# Fitting an antibody to a charged cupin surface

How can an antibody hold a surface where acidic and basic side chains lie among prolines and other nonpolar residues? It must cover the nonpolar patches without stranding charges away from water or a partner. The target here is an (S)-ureidoglycine aminohydrolase cupin domain-containing protein from Pseudomonadota, and the binder is an antibody Fv.

Target sequence: MQPIHFKLEGDAQFGEAKPLGKPVGVPIAQARLALNEEVPQADIGFWECTVGSFEREIMQAEYSYFLKGAGRFTPVGGETIEFKAGDSMYFSANTHGVWEVDEPVCKTYVIFKDSAQ

Starting Fv: VH: EVQLVQSGAEVKKPGASVKVSCKASGYTFKRDYIHWVRQAPGQGLEWIGGIRISGGKTKYRQKFQGRVTMTADTSTSTVYMELSSLRSEDTAVYYCARQLVIGSWSDSGFGFDVWGQGTLVTVSS VL: DVQVTQSPSSLSASVGDRVTITCRSSQSNRGGGRRVKISWYLHKPGKAPQLLIYEDVIRDSGVPDRFSGSGSGTDFTLTISSLQPEDFATYYCMQNYRLLQTFGQGTKVEIK

The two are predicted to dock like this:
């Protein structure tokens, strides 16, 4: 089988930016995707987000690697996790929390589909 | 500018089928959903179903299950909705509409931000 | 099927009035997991519907500040803080739950 080659080359590969979640204060963060591919067990792509804070529900398990940016994520009932470029994070399915983006983020992600689906 | 352009009005007899197209333009084809919504005369908006453009996965309102088929042609950025076994109550304006998907937030609550101009389908003897 | 009930079905108002429309879902939310999300639309005869609010509270690009969304759980509200002449239209809420979409029956806002 031929591998899928994800090569992020620039702005033209991204879709429209829109606010996500429930904004917390200003500025209102904007997010957009590039190279989003569906494979049998996951969705894979790149995500960008501008500066801002928002509540978000992470419904499916996700692995992400941060190419650029810095900020923090605070899960409900959990400790705040600070992140920066070079870090990765794993989110279990149904993680609810607050994103605080201090420097514009670019990350690559793997979002896992439910095994029963 | 992102646009959805639908095929023209159709007149059909009961029992026939209709196939309406919805062509997206103004940006690179992405992994969004296209939904179909109709409004019969004097009625409110009614969701029929949606299709994820990439991969062609569909979700239909139960009422239309078995009568509706949605397909996508990614090479032309066009989605089709076919409704079969038409009845007079299927007379309506049919709209396509875009719902964006954000990957890290795949269970998106985005609304339908871009709409087609509507296609009148008339079912009469 | 999930039902979404809008209230009122119609109302009469004057330019400058504060208008409130409610939307109630029969689908209950669950804490920390999947929940109902609401979007709001404006619809005028002969035109396509226009998105006003998505994800309960987020105003779409270009939508005036006088439109706001609020609510949680199963009860949601669209508020128009000061009605303008162009706001006389029919308004719809739409519930999204696990990609299944359900429109309310609509609220017609008419000039008094």
């Amino acid at each position: 089988m031929q591998p899928i080659h994800f090569k992020l080359e620039g702005d033209a590969q991204f879709g429209e930016a829109k606010p996500l979640g429930k904004p917390v204060g200003v500025p209102i963060a904007q997010a957009r995707l590039a190279l989003n591919e569906e494979v049998p067990q996951a969705d894979i792509g790149f995500w960008e987000c501008t500066v801002g804070s928002f509540e978000r529900e992470i419904m499916q398990a996700e692995y992400s690697y941060f190419l650029k940016g810095a900020g923090r994520f605070t899960p409900v009932g959990g400790e705040t996790i600070e992140f920066k470029a070079g870090d990765s994070m794993y989110f279990s399915a149904n993680t609810h929390g607050v994103w605080e983006v201090d420097e514009p983020v670019c990350k690559t992600y793997v979002i896992f589909k439910d095994s029963a689906q | 500018e992102v646009q959805l352009v639908q095929s023209g009005a159709e007149v059909k007899k009961p029992g026939a089928s209709v196939k309406v197209s919805c062509k997206a333009s103004g940006y690179t084809f992405k992994r969004d959903y296209i939904h179909w919504v109709r409004q019969a005369p004097g009625q409110g908006l009614e969701w029929i179903g949606g299709i994820r453009i990439s991969g062609g996965k569909t979700k239909y309102r139960q009422k239309f299950q078995g009568r509706v088929t949605m397909t996508a042609d990614t090479s032309t950025s066009t989605v089709y909705m076919e409704l079969s076994s038409l009845r007079s109550e299927d007379t309506a304006v049919y709209y396509c509409a875009r719902q964006l998907v954000i990957g890290s937030w795949s269970d998106s609550g985005f609304g339908f931000d871009v709409w087609g101009q509507g296609t009148l389908v008339t079912v009469s003897s | 099927d999930v039902q979404v009930t809008q209230s009122p079905s119609s109302l009469s108002a004057s330019v400058g009035d504060r208008v409130t429309i409610t939307c109630r879902s029969s689908q209950s939310n669950r804490g920390g997991g999947r929940r109902v999300k609401i979007s709001w639309y404006l619809h005028k005869p002969g035109k396509a519907p226009q998105l006003l609010i998505y994800e309960d509270v987020i105003r779409d690009s270009g939508v005036p500040d006088r439109f706001s969304g609020s609510g949680s759980g199963t009860d949601f509200t669209l508020t128009i803080s000061s009605l303008q002449p162009e706001d006389f239209a029919t308004y719809y809420c739409m519930q999204n739950y696990r990609l299944l979409q359900t429109f309310g029956q609509g609220t017609k806002v008419e000039i008094k």

Every structure and binding effect described here is computed rather than measured. Numbering runs sequentially along each chain. Each candidate is compared with the parent sequence, the best design up to that point.

## Light-chain Gly33 to Tyr

Q: What does light-chain Gly33 to Tyr do in CDR-L1?

A: It is predicted to improve binding and joins the parent sequence. Glycine grazes target Glu57, Met59 and Asn94, while tyrosine grazes target Glu57, Val76 and His96. Such faint contacts explain little, though replacing flexible glycine may steady the loop.

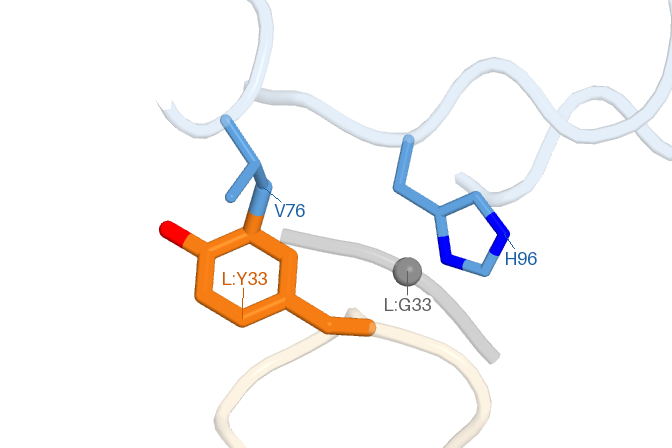
Light-chain Gly33 to Tyr near target Val76 and His96, with the old residue gray, the new orange and the target's residues blue. Only one of the repeated predictions is pictured each time, with dashes for its possible hydrogen bonds; the description keeps to bonds found in a majority of the models.

## Light-chain Arg34 to Gly

Q: How does the neighboring edit, light-chain Arg34 to Gly, fare?

A: This candidate is a poorer predicted binder and is dropped. A backbone hydrogen bond to target Glu57 gives way to glancing contact with target Met59 and Asn94. Glycine may leave the backbone too mobile to hold that bond.

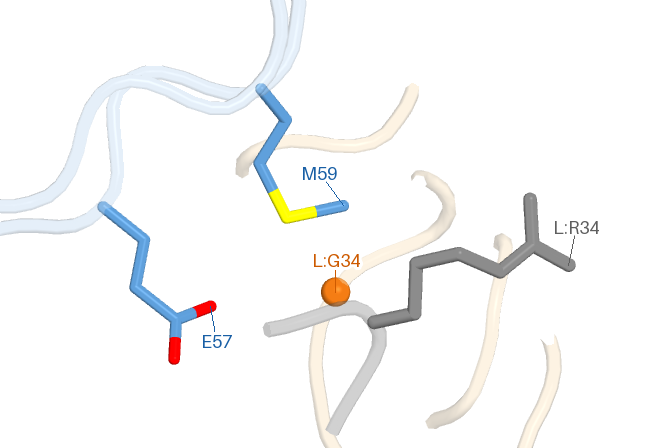
Light-chain Arg34 to Gly beside target Glu57 and Met59.

## Light-chain Ile58 to Phe

Q: What follows from light-chain Ile58 to Phe in CDR-L2?

A: Binding is predicted to be much weaker, so isoleucine stays. Both residues rest against target Pro19 and Pro23, but heavy-chain Ile102 loses its packing with target Arg32 and Leu33. The larger ring may disturb how the whole Fv sits.

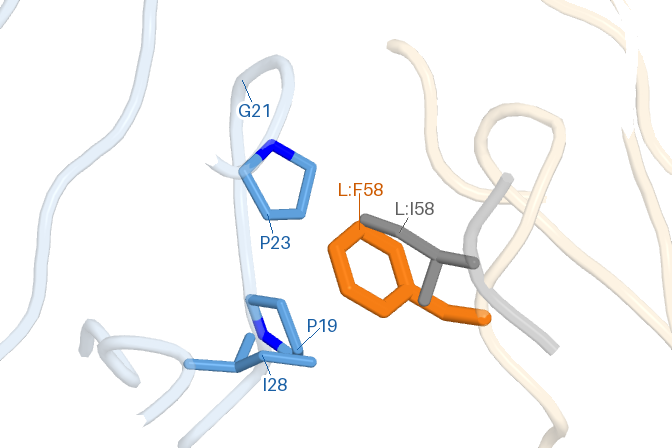
Light-chain Ile58 to Phe with target Pro19, Gly21, Pro23 and Ile28.

## Heavy-chain Ser104 to Trp and Asp107 to Lys

Q: In CDR-H3, what comes of pairing heavy-chain Ser104 to Trp with Asp107 to Lys?

A: The pair is predicted to be very harmful and is discarded. In the parent sequence, the serine hydrogen-bonds to target Gln60 and the aspartate brushes target Arg56. The candidate cannot be placed reliably on the target, and the effects of added bulk and reversed charge cannot be separated.

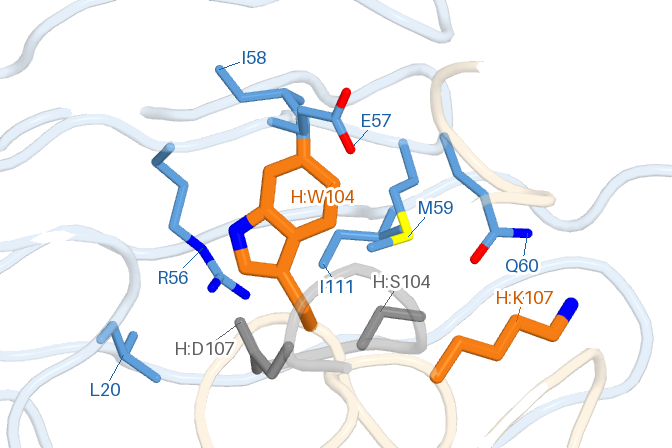
Heavy-chain Ser104 to Trp and Asp107 to Lys near target Arg56, Met59 and Gln60.

## Heavy-chain Ser104 to Phe

Q: What does heavy-chain Ser104 to Phe do on its own?

A: It is predicted to impair binding, and serine remains. The ring lies against target Arg56, Glu62, Tyr109 and Ile111 but gives up the hydrogen bond to target Gln60. The new packing probably fails to repay losing that bond and covering charged groups.

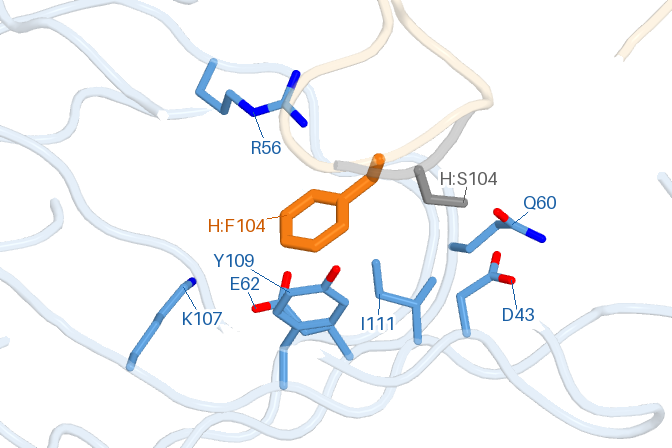
Heavy-chain Ser104 to Phe among target Arg56, Gln60, Glu62, Tyr109 and Ile111.

## Heavy-chain Arg98 to Lys and Asp107 to Glu

Q: Heavy-chain Arg98 to Lys and Asp107 to Glu both preserve charge in CDR-H3. What results?

A: The candidate is predicted to bind more weakly and is set aside. Glutamate turns a faint contact with target Arg56 into a salt bridge, while lysine loses arginine's light touch on target Glu16. The Fv also shifts, costing heavy-chain Ile102 some packing, which may outweigh the new bridge.

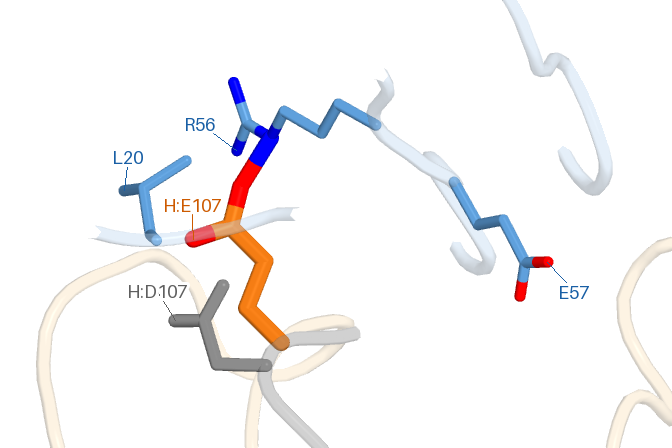
Heavy-chain Asp107 to Glu with target Leu20, Arg56 and Glu57.

## Light-chain Asp56 to Gln

Q: How does light-chain Asp56 to Gln, in CDR-L2, affect the design?

A: The edit is predicted to be harmful and is not kept. Aspartate lies against target Lys22 and forms a salt bridge with it, whereas neutral glutamine finds no lasting partner and the Fv moves. The charge pair plausibly helps position this loop.

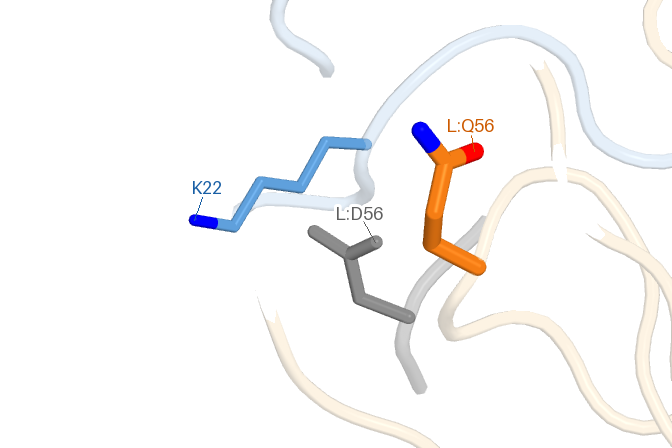
Light-chain Asp56 to Gln beside target Lys22.

## Heavy-chain Trp105 to Pro

Q: What is the effect of heavy-chain Trp105 to Pro in CDR-H3?

A: The candidate is predicted to bind more tightly and becomes the parent sequence. Tryptophan contacts target Gln60 through packing and a backbone hydrogen bond; proline instead sits against target Ile111. The flanking heavy-chain serines gain hydrogen bonds, Ser104 to the backbone of target Met59 and Ser106 to target Gln60. Proline's restricted backbone may hold them in place.

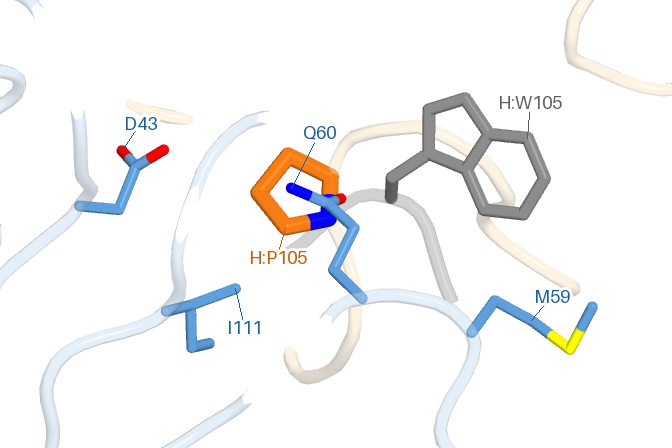
Heavy-chain Trp105 to Pro with target Asp43, Met59, Gln60 and Ile111.

## Light-chain Ile58 to Phe, with heavy-chain Pro105 present

Q: With proline in CDR-H3, how does light-chain Ile58 to Phe fare?

A: It gives a far poorer predicted binder and is rejected. Contact with target Pro19 and Pro23 persists, but heavy-chain Ile102 leaves target Leu33, and the serines flanking heavy-chain Pro105 lose their newly gained backbone hydrogen bonds. The disturbance again appears to cross the interface.

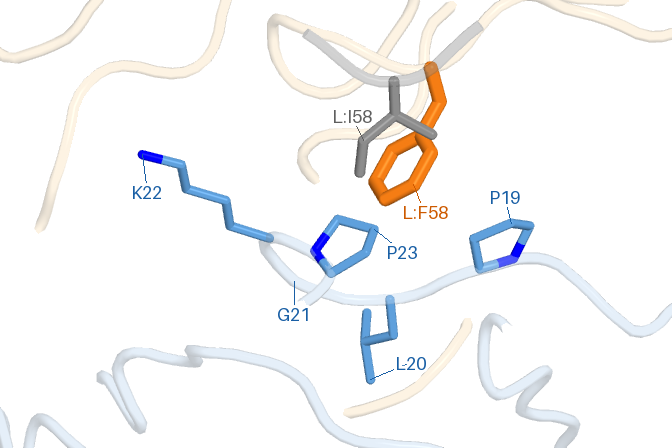
Light-chain Ile58 to Phe along target Pro19 through Pro23.

## Heavy-chain Gly55 to Arg

Q: What does heavy-chain Gly55 to Arg do in CDR-H2?

A: It is predicted to impair binding severely, so glycine stays. Where glycine only skims target Glu38, arginine forms a salt bridge and hydrogen-bonds to the backbone of target Glu38 and Val39. However, it approaches positively charged target Lys113, and CDR-H3 loses contacts. Repulsion or the loss of glycine's backbone freedom may be responsible.

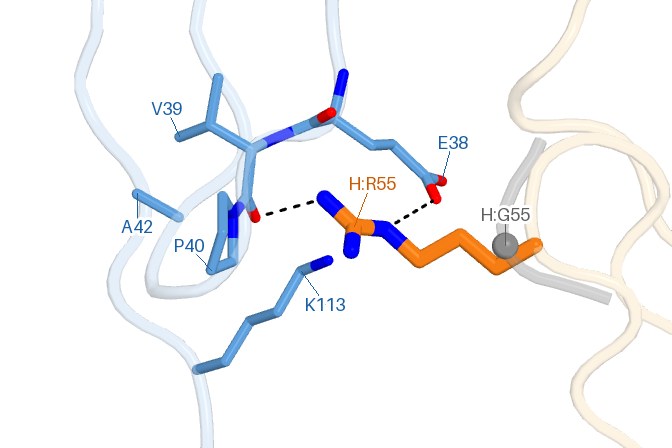
Heavy-chain Gly55 to Arg near target Glu38, Val39 and Lys113.

## Heavy-chain Lys57 to Thr and Asp107 to Phe

Q: What happens when heavy-chain Lys57 to Thr in CDR-H2 accompanies Asp107 to Phe in CDR-H3?

A: The result is a better predicted binder, and both edits carry forward. Threonine gives up lysine's hydrogen bond to the backbone of target Gln117 and just reaches target Glu38. Phenylalanine removes a negative charge near target Glu57 and extends packing from target Met59 to Gln60. That exchange looks favorable, although neither edit is tested alone.

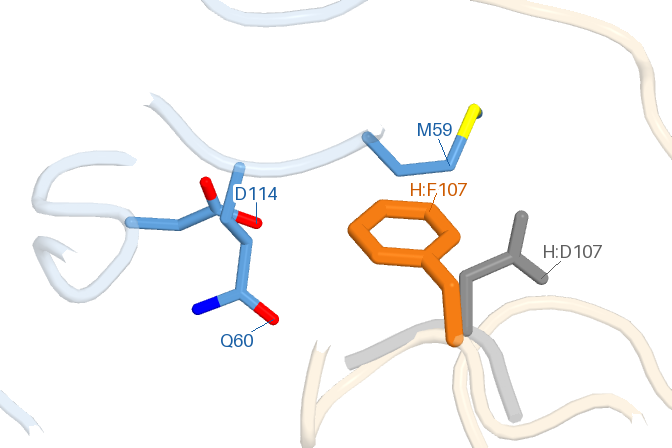
Heavy-chain Asp107 to Phe with target Met59, Gln60 and Asp114.

## Light-chain Tyr33 to Ser

Q: Back in CDR-L1, what comes of light-chain Tyr33 to Ser?

A: Weaker binding is predicted, and tyrosine is retained. Tyrosine now rests on target Asn94 and hydrogen-bonds to its backbone. Serine also bonds to that residue and meets target His96, so local contacts offer no clear explanation. Farther away, heavy-chain Ile102 loses a backbone hydrogen bond to target Trp47.

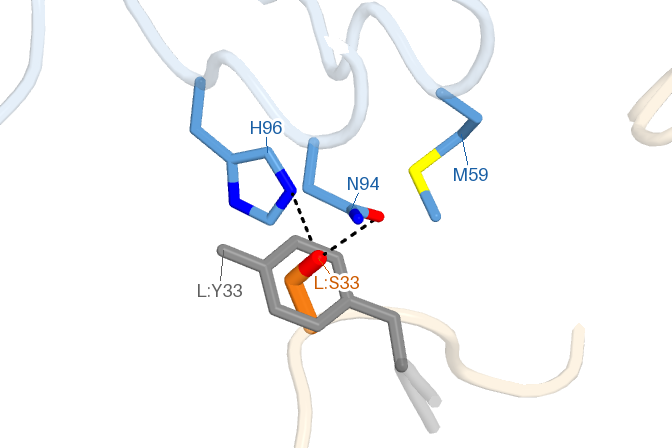
Light-chain Tyr33 to Ser beside target Met59, Asn94 and His96.

## Heavy-chain Pro105 to Leu

Q: How does the design respond to heavy-chain Pro105 to Leu?

A: It is predicted to bind far more weakly, so proline remains. Leucine keeps contact with target Asp43 but loses target Ile111, and CDR-H2 loses hydrogen bonds to target Glu38. With both leucine and tryptophan trailing proline, backbone shape seems more important here than nonpolar bulk.

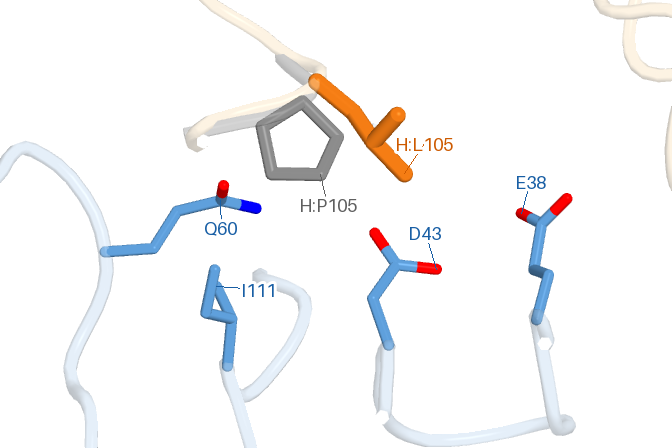
Heavy-chain Pro105 to Leu among target Glu38, Asp43, Gln60 and Ile111.

## Light-chain Ile58 to Phe, with heavy-chain Thr57 and Phe107 present

Q: What does light-chain Ile58 to Phe do in this parent sequence?

A: It is predicted to be strongly harmful and is dropped. The ring keeps target Pro19 and Pro23 but trades target Leu20 for Gly21, while light-chain Tyr54 loses its hydrogen bond to the backbone of target Pro19. The same outcome in different parent sequences suggests a shape mismatch.

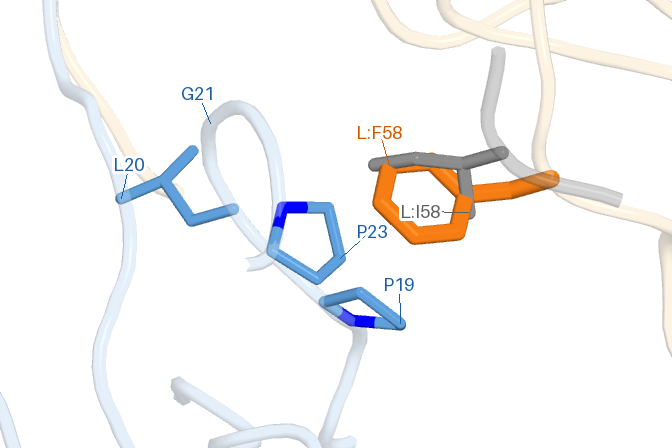
Light-chain Ile58 to Phe with target Pro19, Leu20, Gly21 and Pro23.

## Heavy-chain Phe107 to Ile and light-chain Arg98 to His

Q: What results from heavy-chain Phe107 to Ile together with light-chain Arg98 to His in CDR-L3?

A: The pair is predicted to impair binding, leaving the parent sequence unchanged. Isoleucine covers target Met59 but no longer Gln60. Histidine, usually neutral, gives up arginine's salt bridge with target Asp114 and only brushes target Met59. Either loss could contribute.

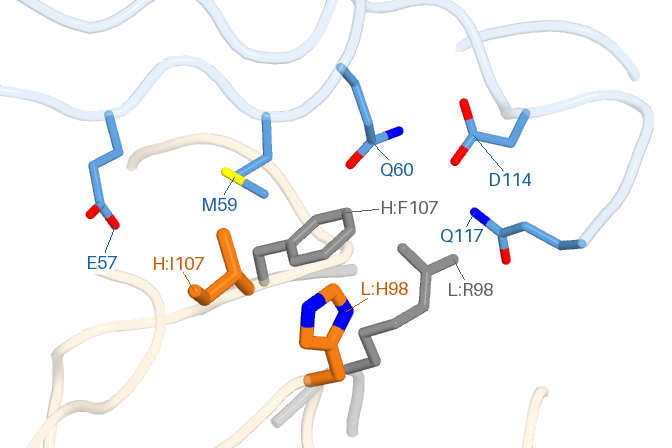
Heavy-chain Phe107 to Ile and light-chain Arg98 to His near target Met59, Gln60 and Asp114.

## The combined edits and what the target wants

The best design overall combines light-chain Gly33 to Tyr with heavy-chain Lys57 to Thr, Trp105 to Pro and Asp107 to Phe. It is a far better predicted binder than the starting Fv, and its interface is modelled with confidence.

Final Fv: VH: EVQLVQSGAEVKKPGASVKVSCKASGYTFKRDYIHWVRQAPGQGLEWIGGIRISGGTTKYRQKFQGRVTMTADTSTSTVYMELSSLRSEDTAVYYCARQLVIGSPSFSGFGFDVWGQGTLVTVSS VL: DVQVTQSPSSLSASVGDRVTITCRSSQSNRGGYRRVKISWYLHKPGKAPQLLIYEDVIRDSGVPDRFSGSGSGTDFTLTISSLQPEDFATYYCMQNYRLLQTFGQGTKVEIK

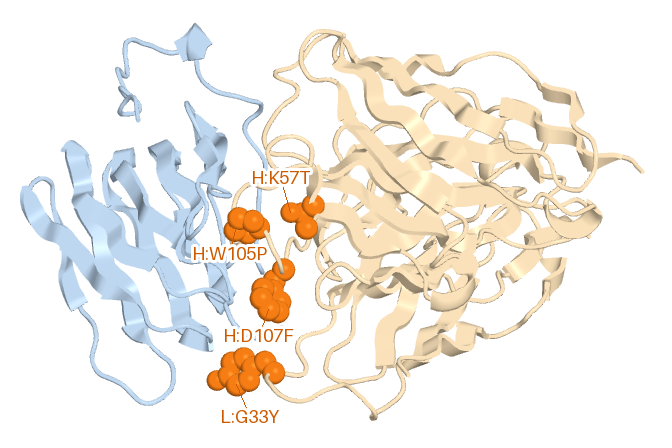
The whole final complex, with the target pale blue, the binder pale orange and side chains that differ from the start as orange spheres.

The predictions favor a CDR-H3 that combines nonpolar packing with small hydrogen-bonding residues. Heavy-chain Pro105 meets target Ile111, with serines on either side bonding to the target's Met59–Gln60 segment. Heavy-chain Ile102 covers target Ala31 and Leu33, and heavy-chain Phe107 covers target Met59 and Gln60, though support for that ring comes only from paired edits.

Around this loop, they favor tyrosine at light-chain position 33 and compact, branched isoleucine at light-chain position 58, against the target's prolines. Complementary charges complete the modelled interface: heavy-chain Arg52 pairs with target Glu38 and Asp43, light-chain Asp60 with target Lys18, and light-chain Arg98 with target Asp114.

The predictions disfavor phenylalanine at light-chain position 58 or heavy-chain position 104, arginine at heavy-chain position 55, glycine at light-chain position 34 and glutamine in place of light-chain Asp56. A new salt bridge or extra packing is best judged alongside what it displaces elsewhere on this target.